# Editing a nanobody against a cupredoxin-like domain

A loop methionine, flanked by glycines, stands out at the binding site of this cupredoxin-like domain-containing protein from Actinomycetes. Every structure and outcome here is a model's prediction, untested by experiment.

Target: MALELAGSPWAASRVAQTVGFSGAPADVAAATVVGGQQMAVITARTGSYSPENVQVRSGVPTTLVVQSVGAQGCVRSFVIRGEQKVLPVHGETRVELGVLQPGRLDYACGMGMYTGVITIV

Starting nanobody: QVQLQESGGGLVQPGGSLRLSCAASGSISSIIAMGWYRQVPGKERELVATITSRGRTLFADSARGRFTISRGNAKNTVYLQMNNLKPEDTAVYYCWSGESPDTMDLTWGQGTQVTVSS

In silico complex, binder last:
Amino acid sequence: MALELAGSPWAASRVAQTVGFSGAPADVAAATVVGGQQMAVITARTGSYSPENVQVRSGVPTTLVVQSVGAQGCVRSFVIRGEQKVLPVHGETRVELGVLQPGRLDYACGMGMYTGVITIV
Amino acid sequence: QVQLQESGGGLVQPGGSLRLSCAASGSISSIIAMGWYRQVPGKERELVATITSRGRTLFADSARGRFTISRGNAKNTVYLQMNNLKPEDTAVYYCWSGESPDTMDLTWGQGTQVTVSS
Repeated sequence: MALELAGSPWAASRVAQTVGFSGAPADVAAATVVGGQQMAVITARTGSYSPENVQVRSGVPTTLVVQSVGAQGCVRSFVIRGEQKVLPVHGETRVELGVLQPGRLDYACGMGMYTGVITIV
Repeated sequence: QVQLQESGGGLVQPGGSLRLSCAASGSISSIIAMGWYRQVPGKERELVATITSRGRTLFADSARGRFTISRGNAKNTVYLQMNNLKPEDTAVYYCWSGESPDTMDLTWGQGTQVTVSS
């Protein structure tokens, strides 16, 4: 029995039935919880924020730490919850997020060219 | 140089809808993203929505599910469709464009007033 995807060549599914690629690491990092406080860390570099997905627990007071490592350009215009923060080229920026409800919280540079998400579970 | 002209603001009742337009002219081939900020007098401006030249969109939490952003065909016009408007959406809405990822500088329009009031 052949499995077809909409608009996709089914020949690719003979190859895709080998789900070994599903074992590759996703670009998702988990936050650290210590003493009832949660800290999530991302790195801002020219052209990117990484990791692109950070998972945090809901219901825990949460701080996002943005580590700037040679950050130049629009990545320095860090927007979260609609508020802009200007990141240094090097150094650390702490963003107090407070206690979060389950869901997602997007962040981006001021032009939306580089993005990331905090997944709240 | 890019010049931006907003239109479509006005007075609307709670629950109503408005569609804002932003027309870009000048060096429009350099535009890599456009979007909307809004500002209540005395407060810092707030990002509302972004659309990139490749069509990626991003919304503030306050706008998700109620607003959509789209790009006109070849006219380099961006639209903000605002549905289910609430009094807290009252603000001056500014169109912006970005022309280089190497800078934080944006080009700004002059703004259009949106007032949500019964």

Numbering is sequential along each chain, with no antibody scheme. The methionine is target M111, initially contacted by all three binder CDR loops. Each design makes one binder edit to the baseline, the best design so far.

## A33W

Binder A33, in CDR1, rests against target M111. What is the expected effect of A33W on binding?

Prediction: Expected to diminish binding greatly. The model cannot place this design reliably, probably because tryptophan is too bulky here.

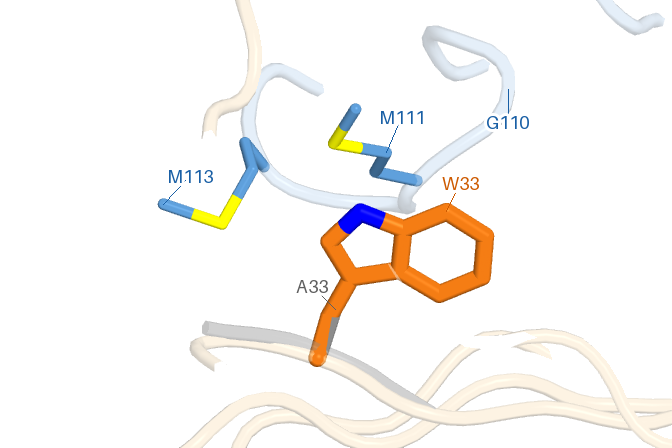
A33W overlaid on the earlier pose near target G110, M111 and M113 (old side chain gray, new orange, target blue). Each close-up shows one of several predicted models, with close polar atoms joined by dashes; only those that persist from model to model count as bonds in the text.

## T103K

Binder T103, in CDR3, grazes target G73, C74 and M111. Does T103K improve recognition?

Prediction: No, recognition worsens. No dependable binding arrangement emerges. Lysine's length or charge may suit this uncharged patch poorly.

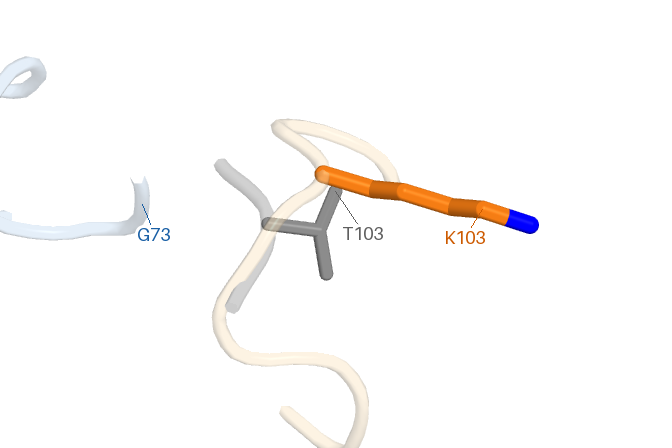
T103K overlaid on the earlier pose near target G73.

## A33G

A33G removes the binder methyl group lying against target M111. Is the design better, worse or tied?

Prediction: Tied. Glycine only brushes M111, the pose moves, and binder L47 gains contact with target G82. Position 33 apparently tolerates shrinking better than added bulk.

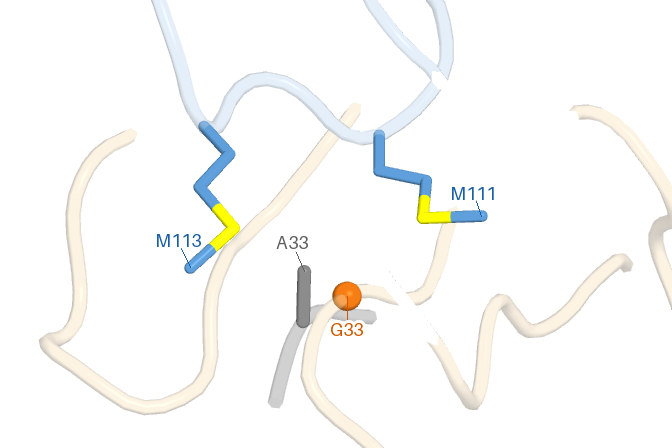
A33G with target M111 and M113.

## S100N

Binder S100, in CDR3, lightly contacts target M111. How should S100N affect binding?

Prediction: Expected to enhance binding, so S100N enters the baseline. Asparagine's contact is equally light. Elsewhere, binder R56 meets target G112, binder L58 meets target G110, and binder D61 forms a backbone hydrogen bond with target G82, while binder M104 leaves target R76. The benefit seems indirect, perhaps through loop shape.

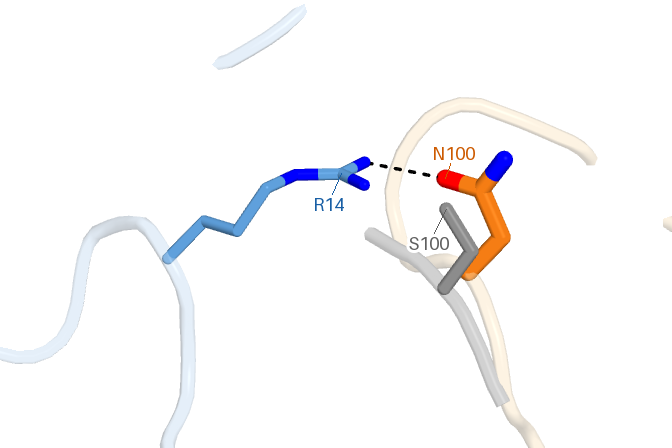
S100N near target R14, with the old binder overlaid on the new pose.

## T103V

In this baseline, binder T103 grazes only target G73. Does T103V improve recognition?

Prediction: No, recognition is essentially unaffected. Valine grazes G73 too, and binder I28 picks up target P9. Valine resembles threonine in shape, suggesting that compactness matters more than the hydroxyl.

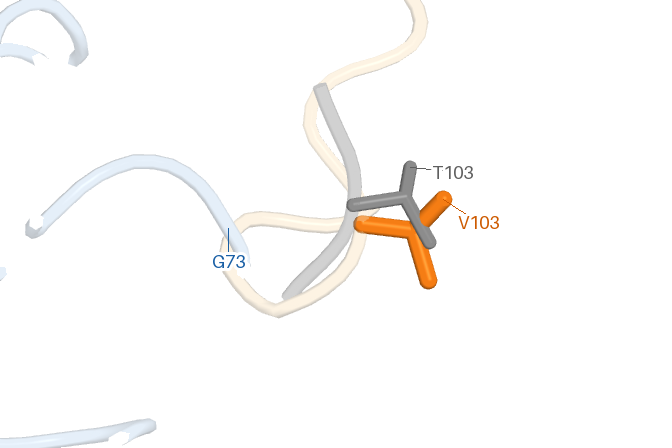
T103V beside target G73.

## I28F

Binder I28, in CDR1, has no consistent target contact in the baseline. Is I28F better, worse or tied?

Prediction: Tied. The ring lies against target P9, and binder R56 gains a hydrogen bond to target G112's backbone. New contacts need not bring a predicted gain.

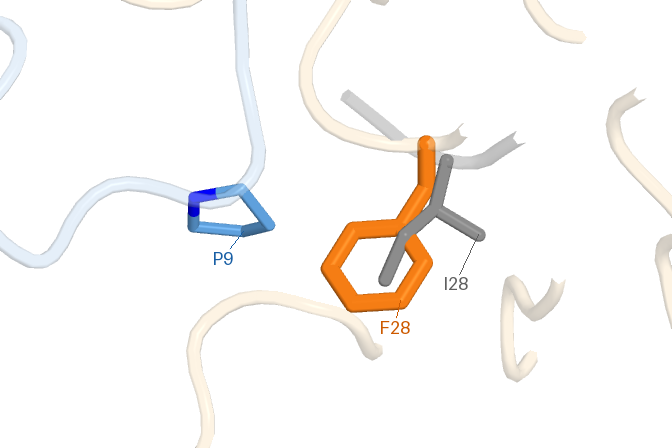
I28F beside target P9.

## P101I

Binder P101, in CDR3, nestles against target M111, M113 and Y114 and shares a backbone hydrogen bond with target C74. What should P101I do to binding?

Prediction: Expected to diminish binding. Isoleucine keeps everything but M111. However, the binder shifts, its T50 losing a hydrogen bond to target G110 and its I32 leaving target M113. Proline's rigid ring may set the loop's position.

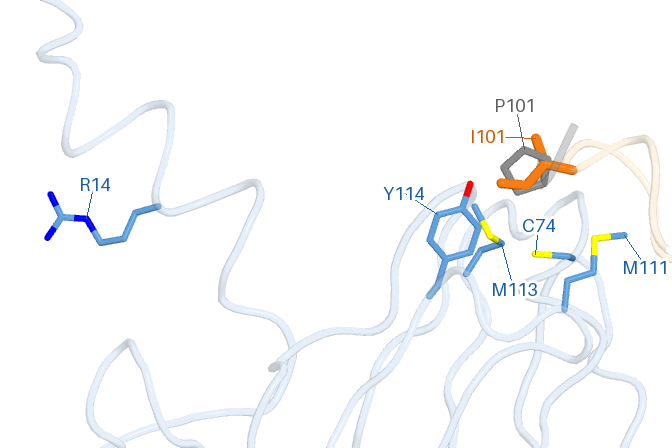
P101I with target R14, C74, M111, M113 and Y114.

## P101V

P101V puts a smaller branched residue where the binder's proline meets target C74, M111, M113 and Y114. Does recognition improve?

Prediction: No, it worsens. Valine keeps the backbone bond and leans on C74, M113 and Y114, but misses M111. The pose moves, and binder T50 loses both G110 and M111. Matching proline's size appears insufficient.

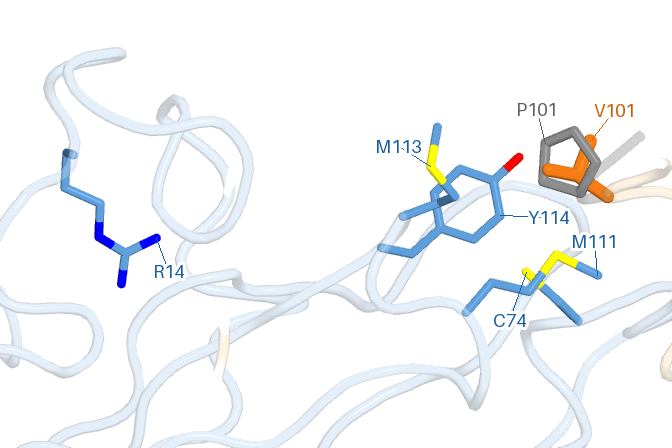
P101V with target R14, C74, M111, M113 and Y114.

## P101M

P101M offers a flexible chain to the same target patch. Is it better, worse or tied?

Prediction: Worse. Methionine retains only the C74 bond and the M113 contact. All three replacements lose M111, displace the binder and break its T50 bond to target G110, suggesting that proline's shape matters beyond hydrophobicity.

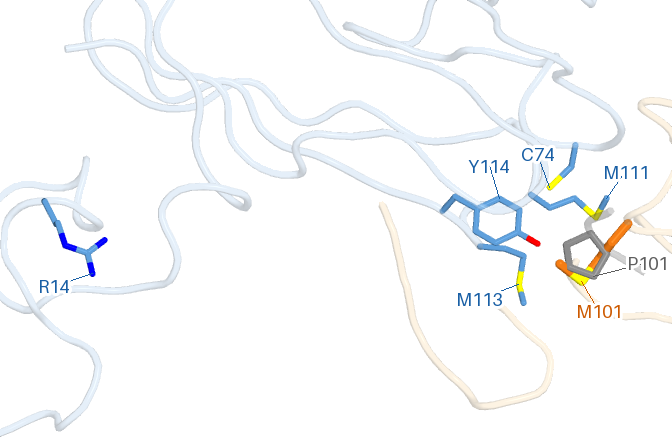
P101M with target R14, C74, M111, M113 and Y114.

## S53N

Binder S53, in CDR2, makes no lasting target contact. What effect should S53N have on binding?

Prediction: Expected to enhance binding, and S53N joins S100N in the baseline. Asparagine skims target M113, and binder R56 hydrogen-bonds to target G112's backbone. That bond also appears with I28F, which ties, so the contacts do not fully explain the gain.

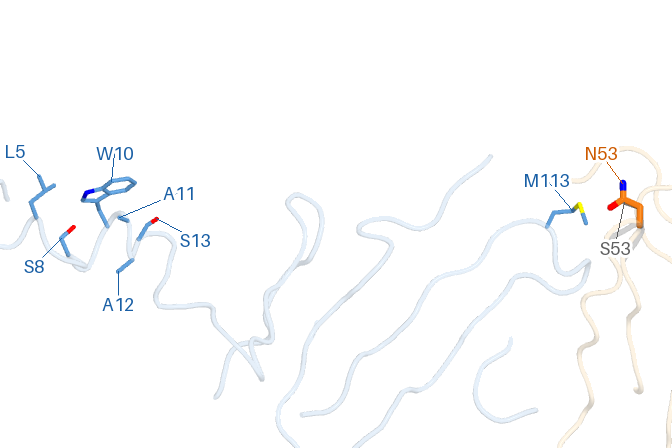
S53N with target L5, S8, W10, A11, A12, S13 and M113.

## N100S

Binder N100 just reaches target M111, and N100S restores the original serine. Does recognition improve?

Prediction: No, it worsens sharply. Serine still brushes M111, but the pose changes and binder R56, L58 and D61 lose the contacts that arrived with asparagine. This supports an indirect role for N100 in seating the binder.

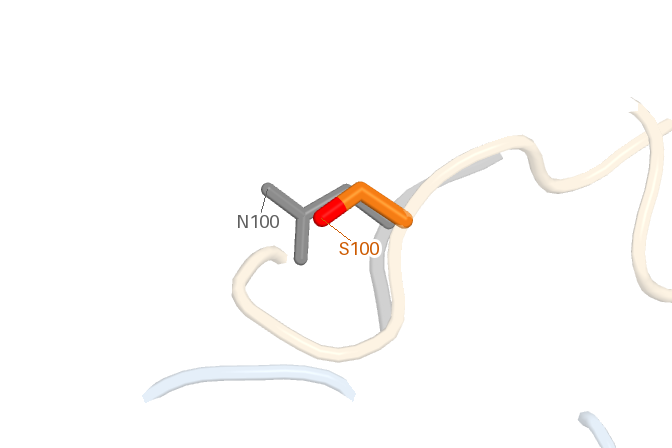
N100S with the old binder overlaid on the new pose and no target residue close enough to draw.

## D102S

Binder D102, in CDR3, sits against target T46 and hydrogen-bonds to target Y114. Is D102S better, worse or tied?

Prediction: Much worse. Serine loses both and merely skims target G73. Binder P101 leaves target M111 and M113, although binder T103 gains a backbone bond with target C74. Serine is probably too short to replace the carboxylate as tyrosine's partner.

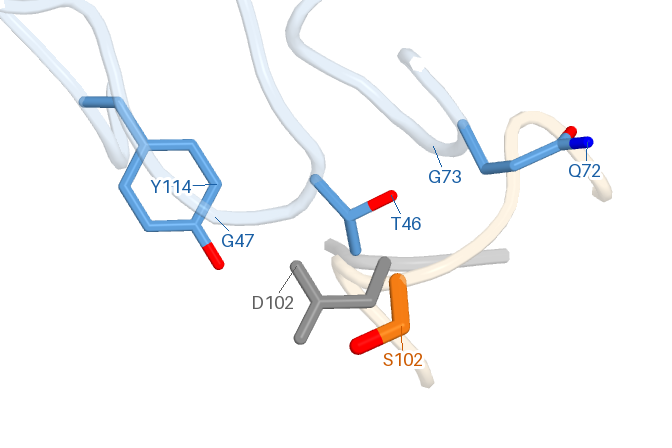
D102S with target T46, G47, Q72, G73 and Y114.

## T50S

Binder T50, in CDR2, hydrogen-bonds to target G110's backbone and presses against target M111. How should T50S affect binding?

Prediction: Expected to diminish binding greatly. Serine keeps a hydroxyl, yet makes only faint contact with target G110, M111 and G112. Threonine's methyl likely both cushions the methionine and orients the hydroxyl.

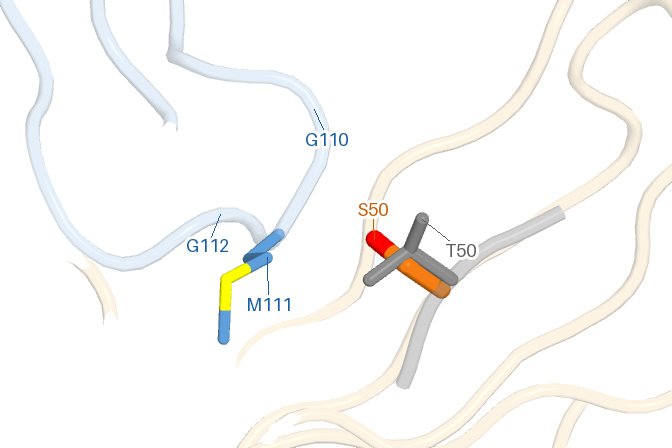
T50S with target G110, M111 and G112.

## L106V

Binder L106, in CDR3, lies against target M111. Does L106V improve recognition?

Prediction: No, recognition worsens considerably. Valine hardly reaches M111, and binder P101 loses it too. The shorter side chain may leave a gap beside the methionine.

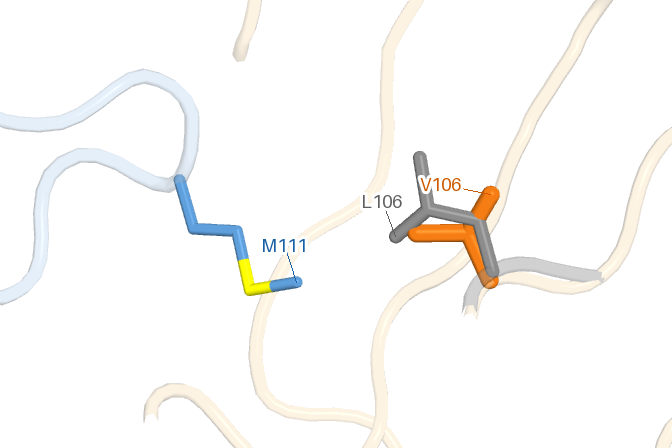
L106V beside target M111, with the old binder overlaid on the new pose.

## T52N

Binder T52, in CDR2, rests on target G112 and M113. Is T52N better, worse or tied?

Prediction: Better, and T52N enters the baseline. Asparagine keeps M113 and hydrogen-bonds to the backbone of target M111 and G112. Its amide seems well matched to this accessible backbone, apparently outweighing the loss of M111 contact by binder P101 and L106.

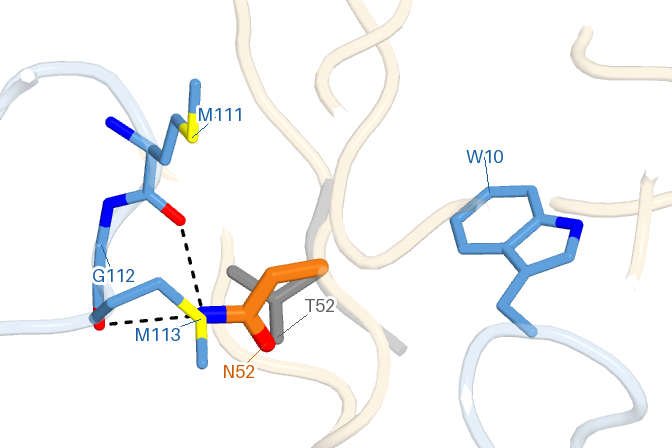
T52N with target W10, M111, G112 and M113, with the old binder overlaid on the new pose.

## S30R

Binder S30, in CDR1, has no persistent target contact. What should S30R do to binding?

Prediction: Expected to have little or no effect, so the baseline stands. Arginine finds no stable partner either, probably because it sits outside the interface.

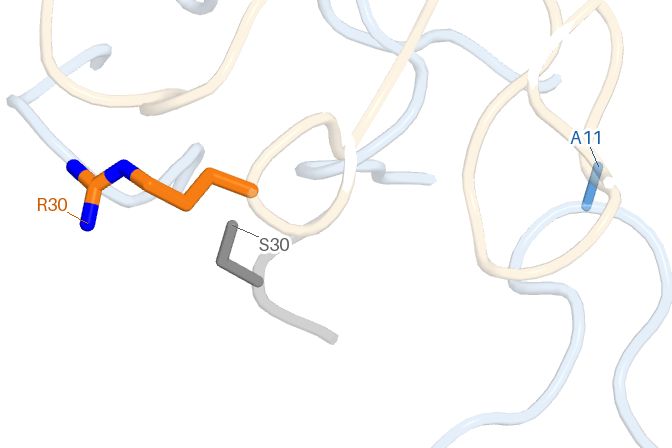
S30R near target A11.

## What the target wants

The best design carries T52N, S53N and S100N. It is predicted to be far better than the start, with a confidently modelled interface.

Final nanobody: QVQLQESGGGLVQPGGSLRLSCAASGSISSIIAMGWYRQVPGKERELVATINNRGRTLFADSARGRFTISRGNAKNTVYLQMNNLKPEDTAVYYCWSGENPDTMDLTWGQGTQVTVSS

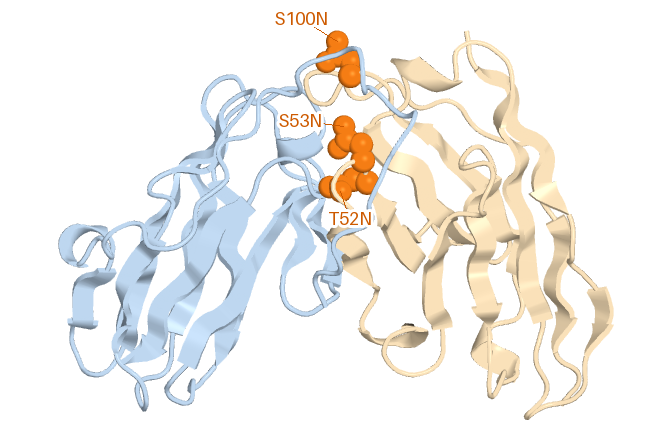
The final complex, target pale blue and binder pale orange, with edited side chains as orange spheres.

The predictions favor a snug nonpolar surround for target M111, supplied by binder I32, A33, T50 and W96, with position 33 kept small. They also favor hydrogen bonds to the target's G110 to G112 backbone, from threonine at binder position 50, asparagine at 52 and arginine at 56. Binder Y37 and D61 add bonds to target Q84 and G82.

In CDR3, they favor rigid proline at 101 against target M113 and Y114, and aspartate at 102 bonding to Y114. Leucine is preferred to valine at 106, although its M111 contact is absent from the final model. Asparagines at 53 and 100 appear to help with little direct contact.

The edits to avoid, on these predictions, are bulk at 33, lysine at 103, open-chain hydrophobic replacements at 101, and shortening at 50, 100, 102 or 106. The larger side chains tried at 28 and 30 bring no predicted benefit.